# Mutating an antibody Fv against a DUF2170 family protein

The starting design is an antibody Fv modelled against a DUF2170 family protein from Pseudomonadota, possibly a single domain of it. Residues are numbered sequentially along each chain, without an antibody numbering scheme.

Target sequence: MQSLLDQLRGLDALAGAAMGGLPVQLQPIPGSTPVVQVSIEGRDELPIFITSSDMQIICICYLWTEDEVKPERRTELLESLLDLNPSVPLSSFGRVDGRYVLTGALGRNARVEDVAREVAVLSDNAIDALDALSEFLN

Starting design: VH: QVQLVQSGAEVKKPGASVKVSCKAFGYTSDLYIIHWVRQAPGQGLEWVGWILPLFGYTNYAQKFQGRVTMTRDTSISTAYMELSRLRSDDTAVYYCARLRGAINALDIWGQGTMVTVSS VL: DIQMTQSPSSVSASVGDRVTIACRASESISNLLNWYQQRPGKAPQLLIYAASRLQSGVPSRFSGSGSGTDFTLTINSLQPEDFATYYCQQSLDTSFTFGGGTKLEIK

Structure prediction before any mutation:
Amino acid sequence: MQSLLDQLRGLDALAGAAMGGLPVQLQPIPGSTPVVQVSIEGRDELPIFITSSDMQIICICYLWTEDEVKPERRTELLESLLDLNPSVPLSSFGRVDGRYVLTGALGRNARVEDVAREVAVLSDNAIDALDALSEFLN
Amino acid sequence: QVQLVQSGAEVKKPGASVKVSCKAFGYTSDLYIIHWVRQAPGQGLEWVGWILPLFGYTNYAQKFQGRVTMTRDTSISTAYMELSRLRSDDTAVYYCARLRGAINALDIWGQGTMVTVSS
Amino acid sequence: DIQMTQSPSSVSASVGDRVTIACRASESISNLLNWYQQRPGKAPQLLIYAASRLQSGVPSRFSGSGSGTDFTLTINSLQPEDFATYYCQQSLDTSFTFGGGTKLEIK
């Protein structure tokens, strides 16, 4: 936990600046896999979670659950996500434990400036994804 | 309408346990940290701990470590606080409250659950 | 832990008065301080966050100021519905601590 917090020092100011000055707060969340929550003013429904492994820093934004997908359109949604992935900047669609996500990965020793850019782009991509793919949701 | 609705009042004997529920309405509840805060009669506010329902991760005040357990059932948008080995100085109103992370403040509070511990 | 000290513990005032409540942190918390109002028999309600920012729906007669260790809540032109207890709370650490409260009684 402390190593990740040290690496992310200043992320709140840097990510905020990259998003046009939106206030950003960081909440450390200790647990079996330590996580830092990134909370963005005006985007409270789309928090970003940052964790690390031996190889990488992972940024994750949760979008919707399987239960929120129209069952008759699920296959079309999945194909759309695969088709979109190559063109979504710095982020990729996926699923974790029945929840649809956008994720971005950086090398384990990424500079906080690169993490801030990833957070800003991921947050914008999440908003765009909800707008673009809402027709597939209940 | 965004709200938190808590379970009803409880009367317990010393040594028992109590489990208070907190059900969320009107928002995507598992993405928001839920804090638990108690208030003994005539006293101020005392922080008990928090849970992030998404991961089930918790953080407890040192005073309650080993006696409090916070859990959730995300399928019904409900968080729980269980306090064990009750004693008379645990008599209090127990509140759940939602953290609005962007302002780092408790913006929505439940109505409170009175827990009375008496022999 | 960051300790929060409020003063006074109680105050009596008349409708129309200006009331000031103080909160002091045991170490610098920048502007990371919240104020809550608790009316008798009710749950607390968020009043001010980040020392000076009014929560939506809070009347403009409430204001907050301060940074570092010393903070104030001011109520201009006190109204009957302002009879309540007021709590400060530091938000620097996710393990929150509250001040002891200030009970405001209307004469």

The Fv sits on the target's strands and loops, mainly through its heavy chain. In CDR-H2, Trp50, Leu52, Leu54 and Phe55 cover a largely hydrophobic patch of target Ile29, Pro30, Val35, Phe49 and Tyr62. CDR-H1 pairs Asp30 with target Arg99, while CDR-H3 meets a more polar surface and pairs Arg100 with target Asp44.

All structures here, and all verdicts on whether binding rises, falls or holds, are computed rather than measured. Each mutant is built from and compared with the template, meaning the best design so far.

1. Heavy-chain p.Gly101His + light-chain p.Thr94Tyr gives a large predicted loss. In the template, the Gly101 backbone hydrogen-bonds to target Gln27, and Thr94 just grazes target Pro28. The mutant cannot be placed reliably on the target. Both new side chains are bulkier, so crowding is plausible, but neither mutation can be singled out.

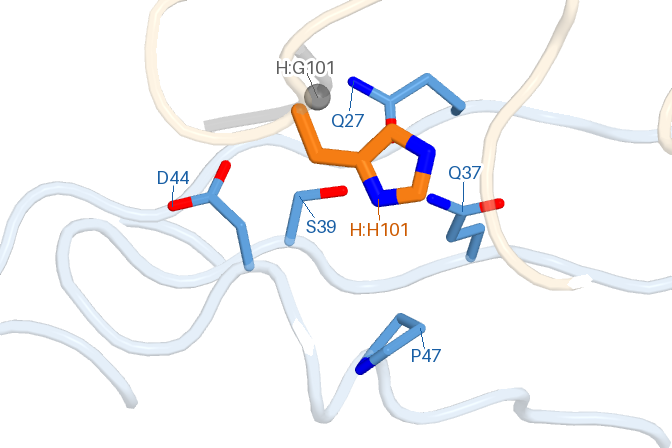
Heavy-chain p.Gly101His is overlaid on the template's pose, with the old residue gray, the new one orange, and target Gln27, Gln37, Ser39, Asp44 and Pro47 blue. Dashes in these pictures mark polar contacts in a single prediction; some don't hold up in repeat predictions, and the text doesn't count them.

2. Heavy-chain p.Leu54Phe is far inferior by the score. Leucine nestles against target Phe49, Tyr62 and Arg99, whereas phenylalanine leaves the complex without a dependable model. Both are hydrophobic, which suggests that shape matters here and that a larger, rigid ring fits poorly.

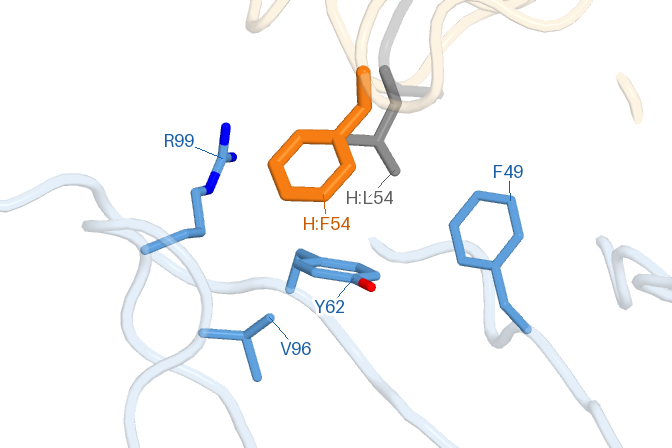
Heavy-chain p.Leu54Phe is shown with target Phe49, Tyr62, Val96 and Arg99.

3. Heavy-chain p.Leu52Ile brings a large predicted loss. Leu52 rests on target Ile29 and Phe49, and with isoleucine the Fv's placement becomes uncertain. The two residues are the same size, but isoleucine branches nearer the backbone, which may spoil a close fit.

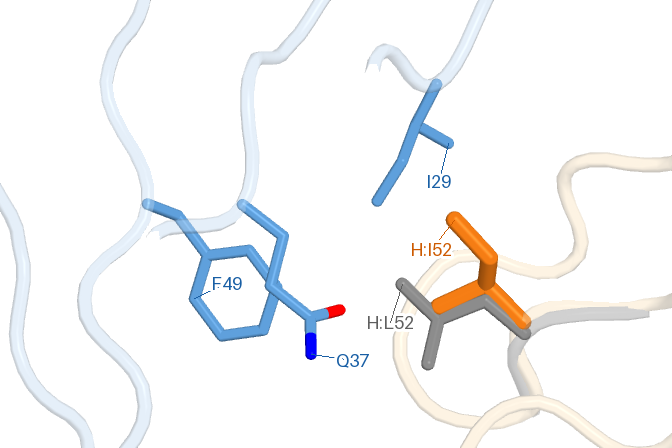
Heavy-chain p.Leu52Ile is overlaid on the template's pose beside target Ile29, Gln37 and Phe49.

4. With heavy-chain p.Ile33Tyr, the mutant is far inferior by the score. Ile33 only brushes target Gln37, and no trustworthy binding arrangement emerges for tyrosine. A light contact need not mean spare room, and the ring may be too big for this site.

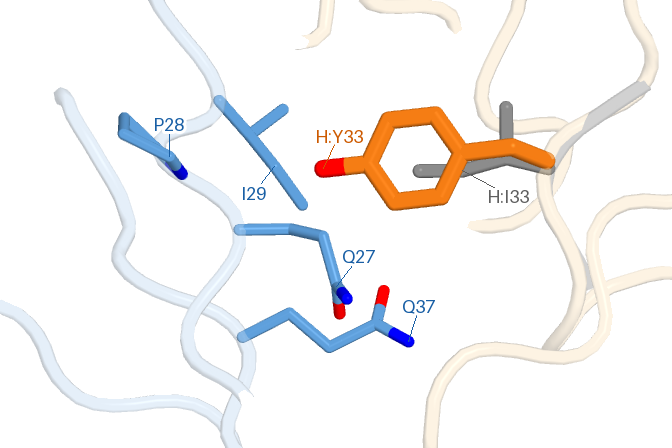
Heavy-chain p.Ile33Tyr is overlaid on the template's pose near target Gln27, Pro28, Ile29 and Gln37.

5. Heavy-chain p.Thr28Val produces a large predicted loss. Threonine makes only glancing contact with target Glu45, yet swapping its hydroxyl for a methyl leaves the complex poorly defined. The contacts do not explain so large an effect.

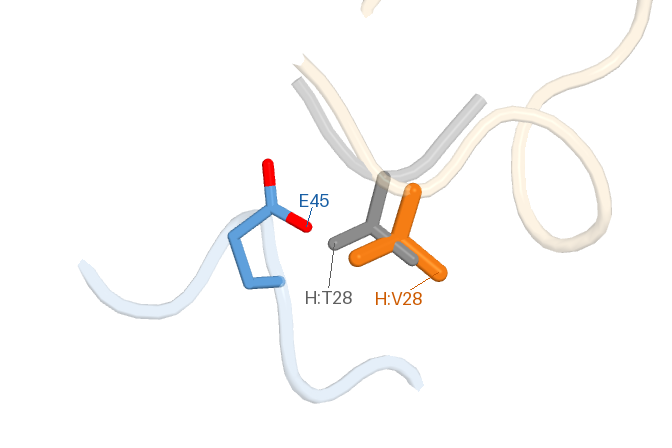
Heavy-chain p.Thr28Val is shown with target Glu45.

6. Heavy-chain p.Leu52Ser + p.Gly101His is far inferior by the score. Serine removes the hydrophobic bulk that meets target Ile29 and Phe49, and histidine adds a ring where the backbone bonds to target Gln27. No reliable complex results, and either mutation or both could be responsible.

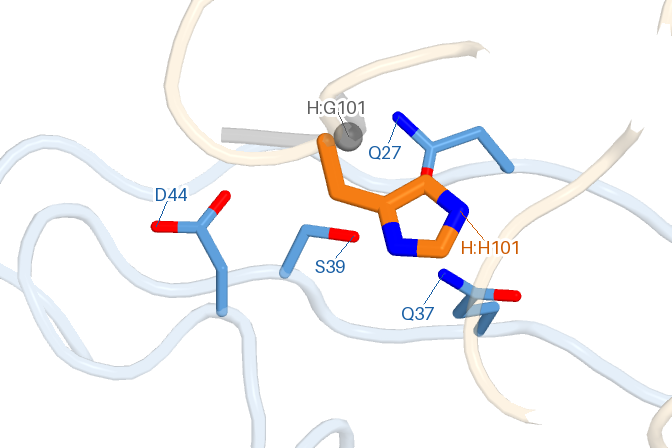
Heavy-chain p.Gly101His is overlaid on the template's pose among target Gln27, Gln37, Ser39 and Asp44.

7. Heavy-chain p.Thr28Arg gives a large predicted gain and becomes the template. Where threonine skims target Glu45, arginine forms a salt bridge with Glu68 on a target helix. Its reach and positive charge probably account for the gain, apparently outweighing both the nearby like charge of target Arg99 and the loss of heavy-chain Leu99's contact with target Gln27.

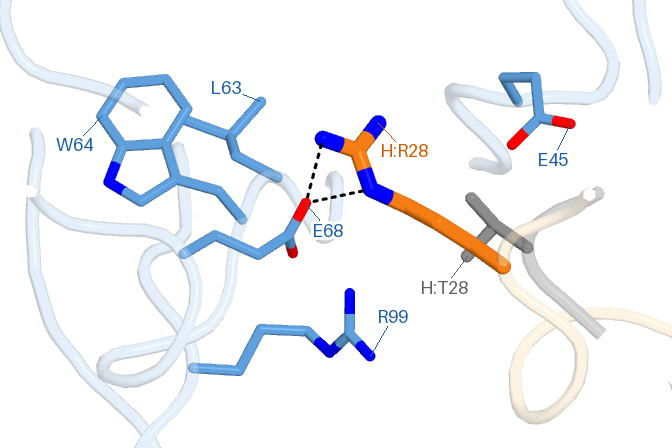
Heavy-chain p.Thr28Arg is shown with target Glu45, Leu63, Trp64, Glu68 and Arg99.

8. Light-chain p.Leu32Gln is far superior by the score and is carried forward. Leucine has no consistent contact, and glutamine only just reaches target Gln25. Elsewhere, heavy-chain Arg28, Leu99 and Asn104 now lean on target Glu45, Gln27 and Gln25, respectively. The benefit may therefore be indirect, with a polar neighbour helping CDR-H3 settle against a polar surface.

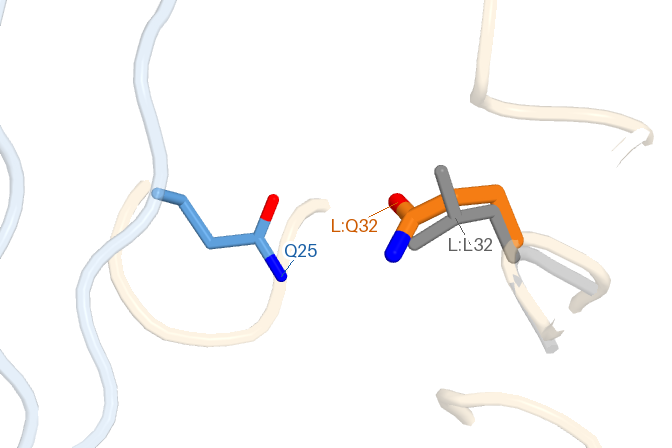
Light-chain p.Leu32Gln is shown with target Gln25.

9. Heavy-chain p.Leu99Val results in a predicted loss. Leucine lies against target Gln27, which the shorter valine seems unable to reach steadily. Heavy-chain Ala102 gains backbone hydrogen bonds to target Gln25 and Asp44. However, heavy-chain Arg28 loses its contact with target Glu45 and its hydrogen bond to the target Leu63 backbone, and heavy-chain Leu31 leaves target Tyr62.

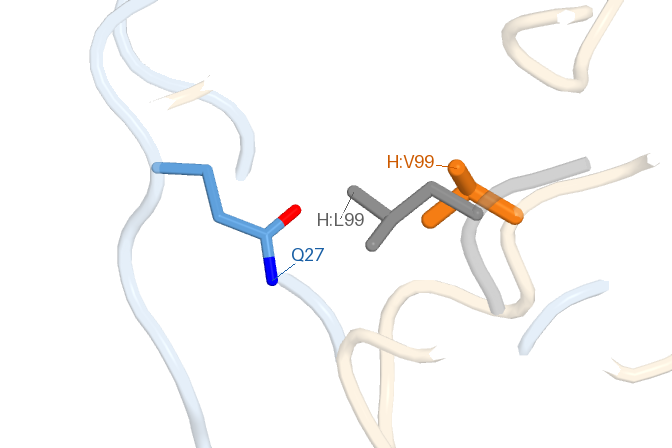
Heavy-chain p.Leu99Val is shown with target Gln27.

10. Heavy-chain p.Leu99Phe is about level by the score, so the template keeps leucine. The ring preserves the contact with target Gln27, suggesting room for a larger residue. Heavy-chain Tyr57 picks up target Pro30 while heavy-chain Leu52 lets go of target Ile29, shifts that may cancel out.

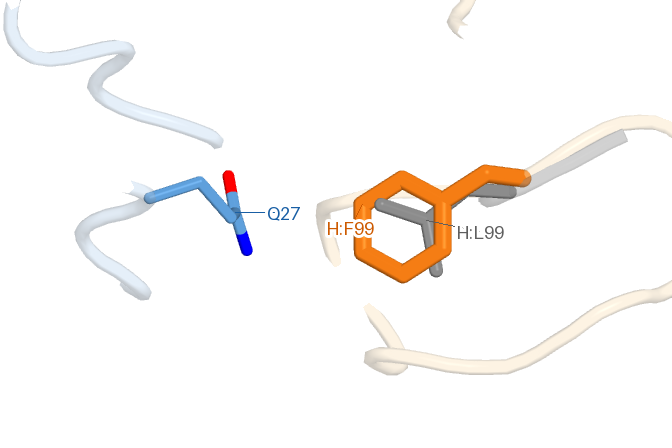
Heavy-chain p.Leu99Phe is shown with target Gln27.

11. For heavy-chain p.Leu99Ile, the predicted loss is large. Like valine, isoleucine fails to stay on target Gln27, and heavy-chain Arg28 again loses target Glu45 and Leu63. Some contacts form elsewhere, but heavy-chain Tyr32 drops its hydrogen bond to target Glu45, and Arg28 sits close to the positive target Arg99. Valine and isoleucine both branch at the beta carbon, unlike leucine and phenylalanine, so early branching is a likely culprit.

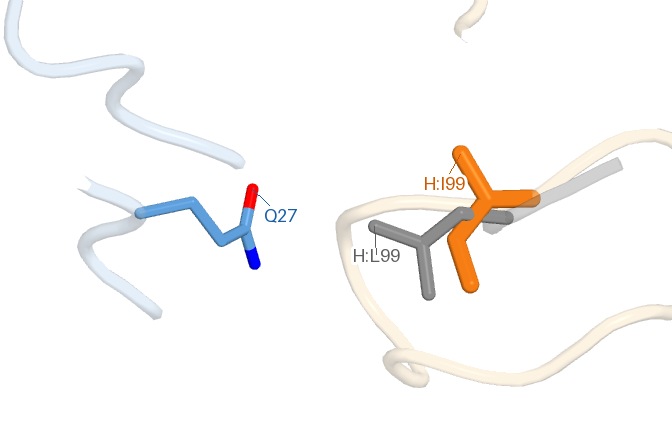
Heavy-chain p.Leu99Ile is shown with target Gln27.

12. Heavy-chain p.Tyr57Ser + p.Ala102Ser is superior by the score, and both mutations enter the template. Tyr57 lies along target Ile29, Gly31 and Thr33, hydrogen-bonding to target Ser32 and the Thr33 backbone, whereas Ser57 merely brushes target Ile29 and Pro30. Ser102 keeps alanine's contacts with target Ile40 and Glu41, adds target Ser39, and hydrogen-bonds to target Asp44 through both side chain and backbone. The heavy-chain Gly101 backbone also bonds to that aspartate, though heavy-chain Arg28 slips off target Glu45. A small hydroxyl suits an acidic partner and could explain the predicted gain, but neither mutation is tested alone.

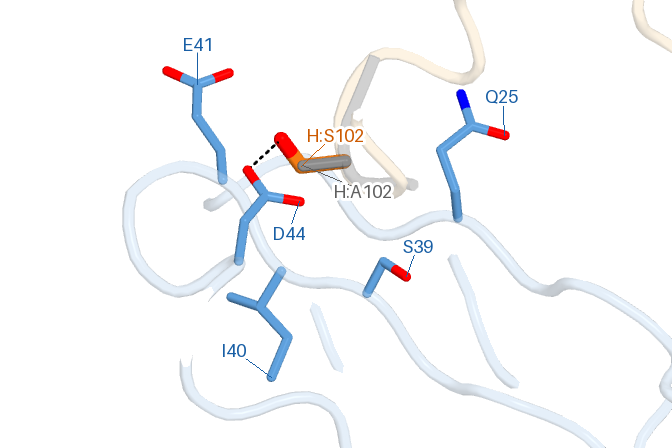
Heavy-chain p.Ala102Ser is shown with target Gln25, Ser39, Ile40, Glu41 and Asp44.

13. Heavy-chain p.Phe55Pro is inferior by the score. Phenylalanine spans target Val35, Phe49 and Tyr62, while proline holds no lasting contact, and heavy-chain Leu54 also loses target Phe49. Heavy-chain Leu31 picks up that ring and heavy-chain Arg28 returns to target Glu45, but this is apparently too little to replace the lost hydrophobic cover.

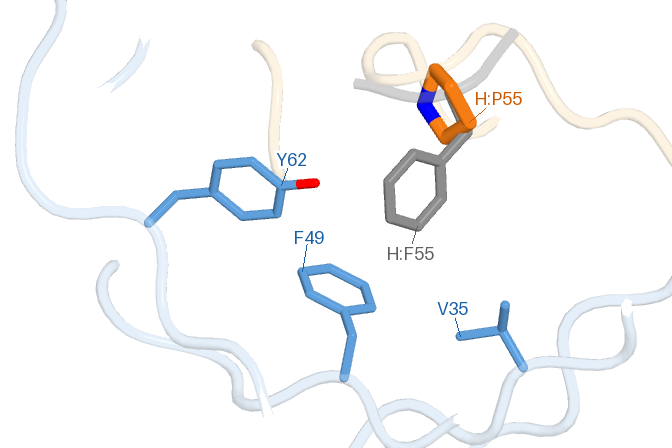
Heavy-chain p.Phe55Pro is shown with target Val35, Phe49 and Tyr62.

14. Light-chain p.Thr94Asn leaves predicted binding essentially unchanged and is not kept. Threonine rests against target Pro28, and asparagine hydrogen-bonds to that residue's backbone instead. The exchange appears to be an even one.

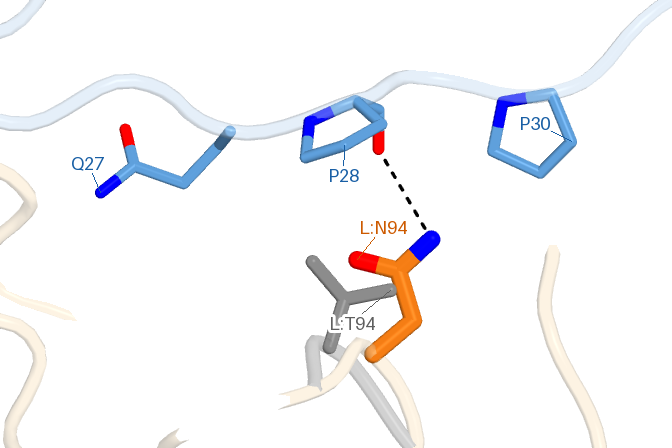
Light-chain p.Thr94Asn is shown with target Gln27, Pro28 and Pro30.

The best design overall is mutant 12, which carries heavy-chain p.Thr28Arg + p.Tyr57Ser + p.Ala102Ser and light-chain p.Leu32Gln. It is far superior to the start by the score, and its interface is modelled with confidence.

Final design: VH: QVQLVQSGAEVKKPGASVKVSCKAFGYRSDLYIIHWVRQAPGQGLEWVGWILPLFGSTNYAQKFQGRVTMTRDTSISTAYMELSRLRSDDTAVYYCARLRGSINALDIWGQGTMVTVSS VL: DIQMTQSPSSVSASVGDRVTIACRASESISNQLNWYQQRPGKAPQLLIYAASRLQSGVPSRFSGSGSGTDFTLTINSLQPEDFATYYCQQSLDTSFTFGGGTKLEIK

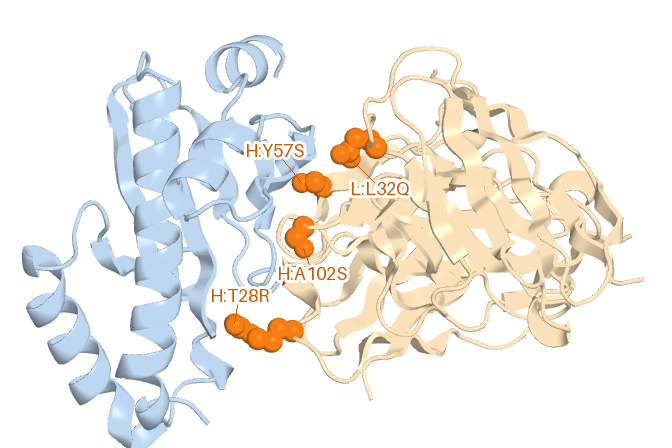
The whole final complex is shown with the target pale blue, the Fv pale orange, and side chains that differ from the start as orange spheres.

Against this target, the predictions favor a closely fitted hydrophobic CDR-H2 with charged and polar contacts around it. Heavy-chain Trp50, Leu52, Leu54 and Phe55 carry the packing over target Ile29, Phe49 and Tyr62. Complementary charges at heavy-chain Arg28, Asp30 and Arg100 pair with target Glu68, Arg99 and Asp44, respectively.

On the polar side, they favor leucine or phenylalanine at heavy-chain 99 against target Gln27, and glutamine over leucine at light-chain 32. Small residues at heavy-chain 101 and 102 supply hydrogen bonds to target Asp44, although those positions are only ever changed alongside another. Light-chain 94 accepts threonine or asparagine.

In the heavy chain, the predictions argue against valine at 28, tyrosine at 33, isoleucine at 52, phenylalanine at 54, proline at 55, and valine or isoleucine at 99. Even a swap between similar hydrophobic residues can bring a large predicted loss here.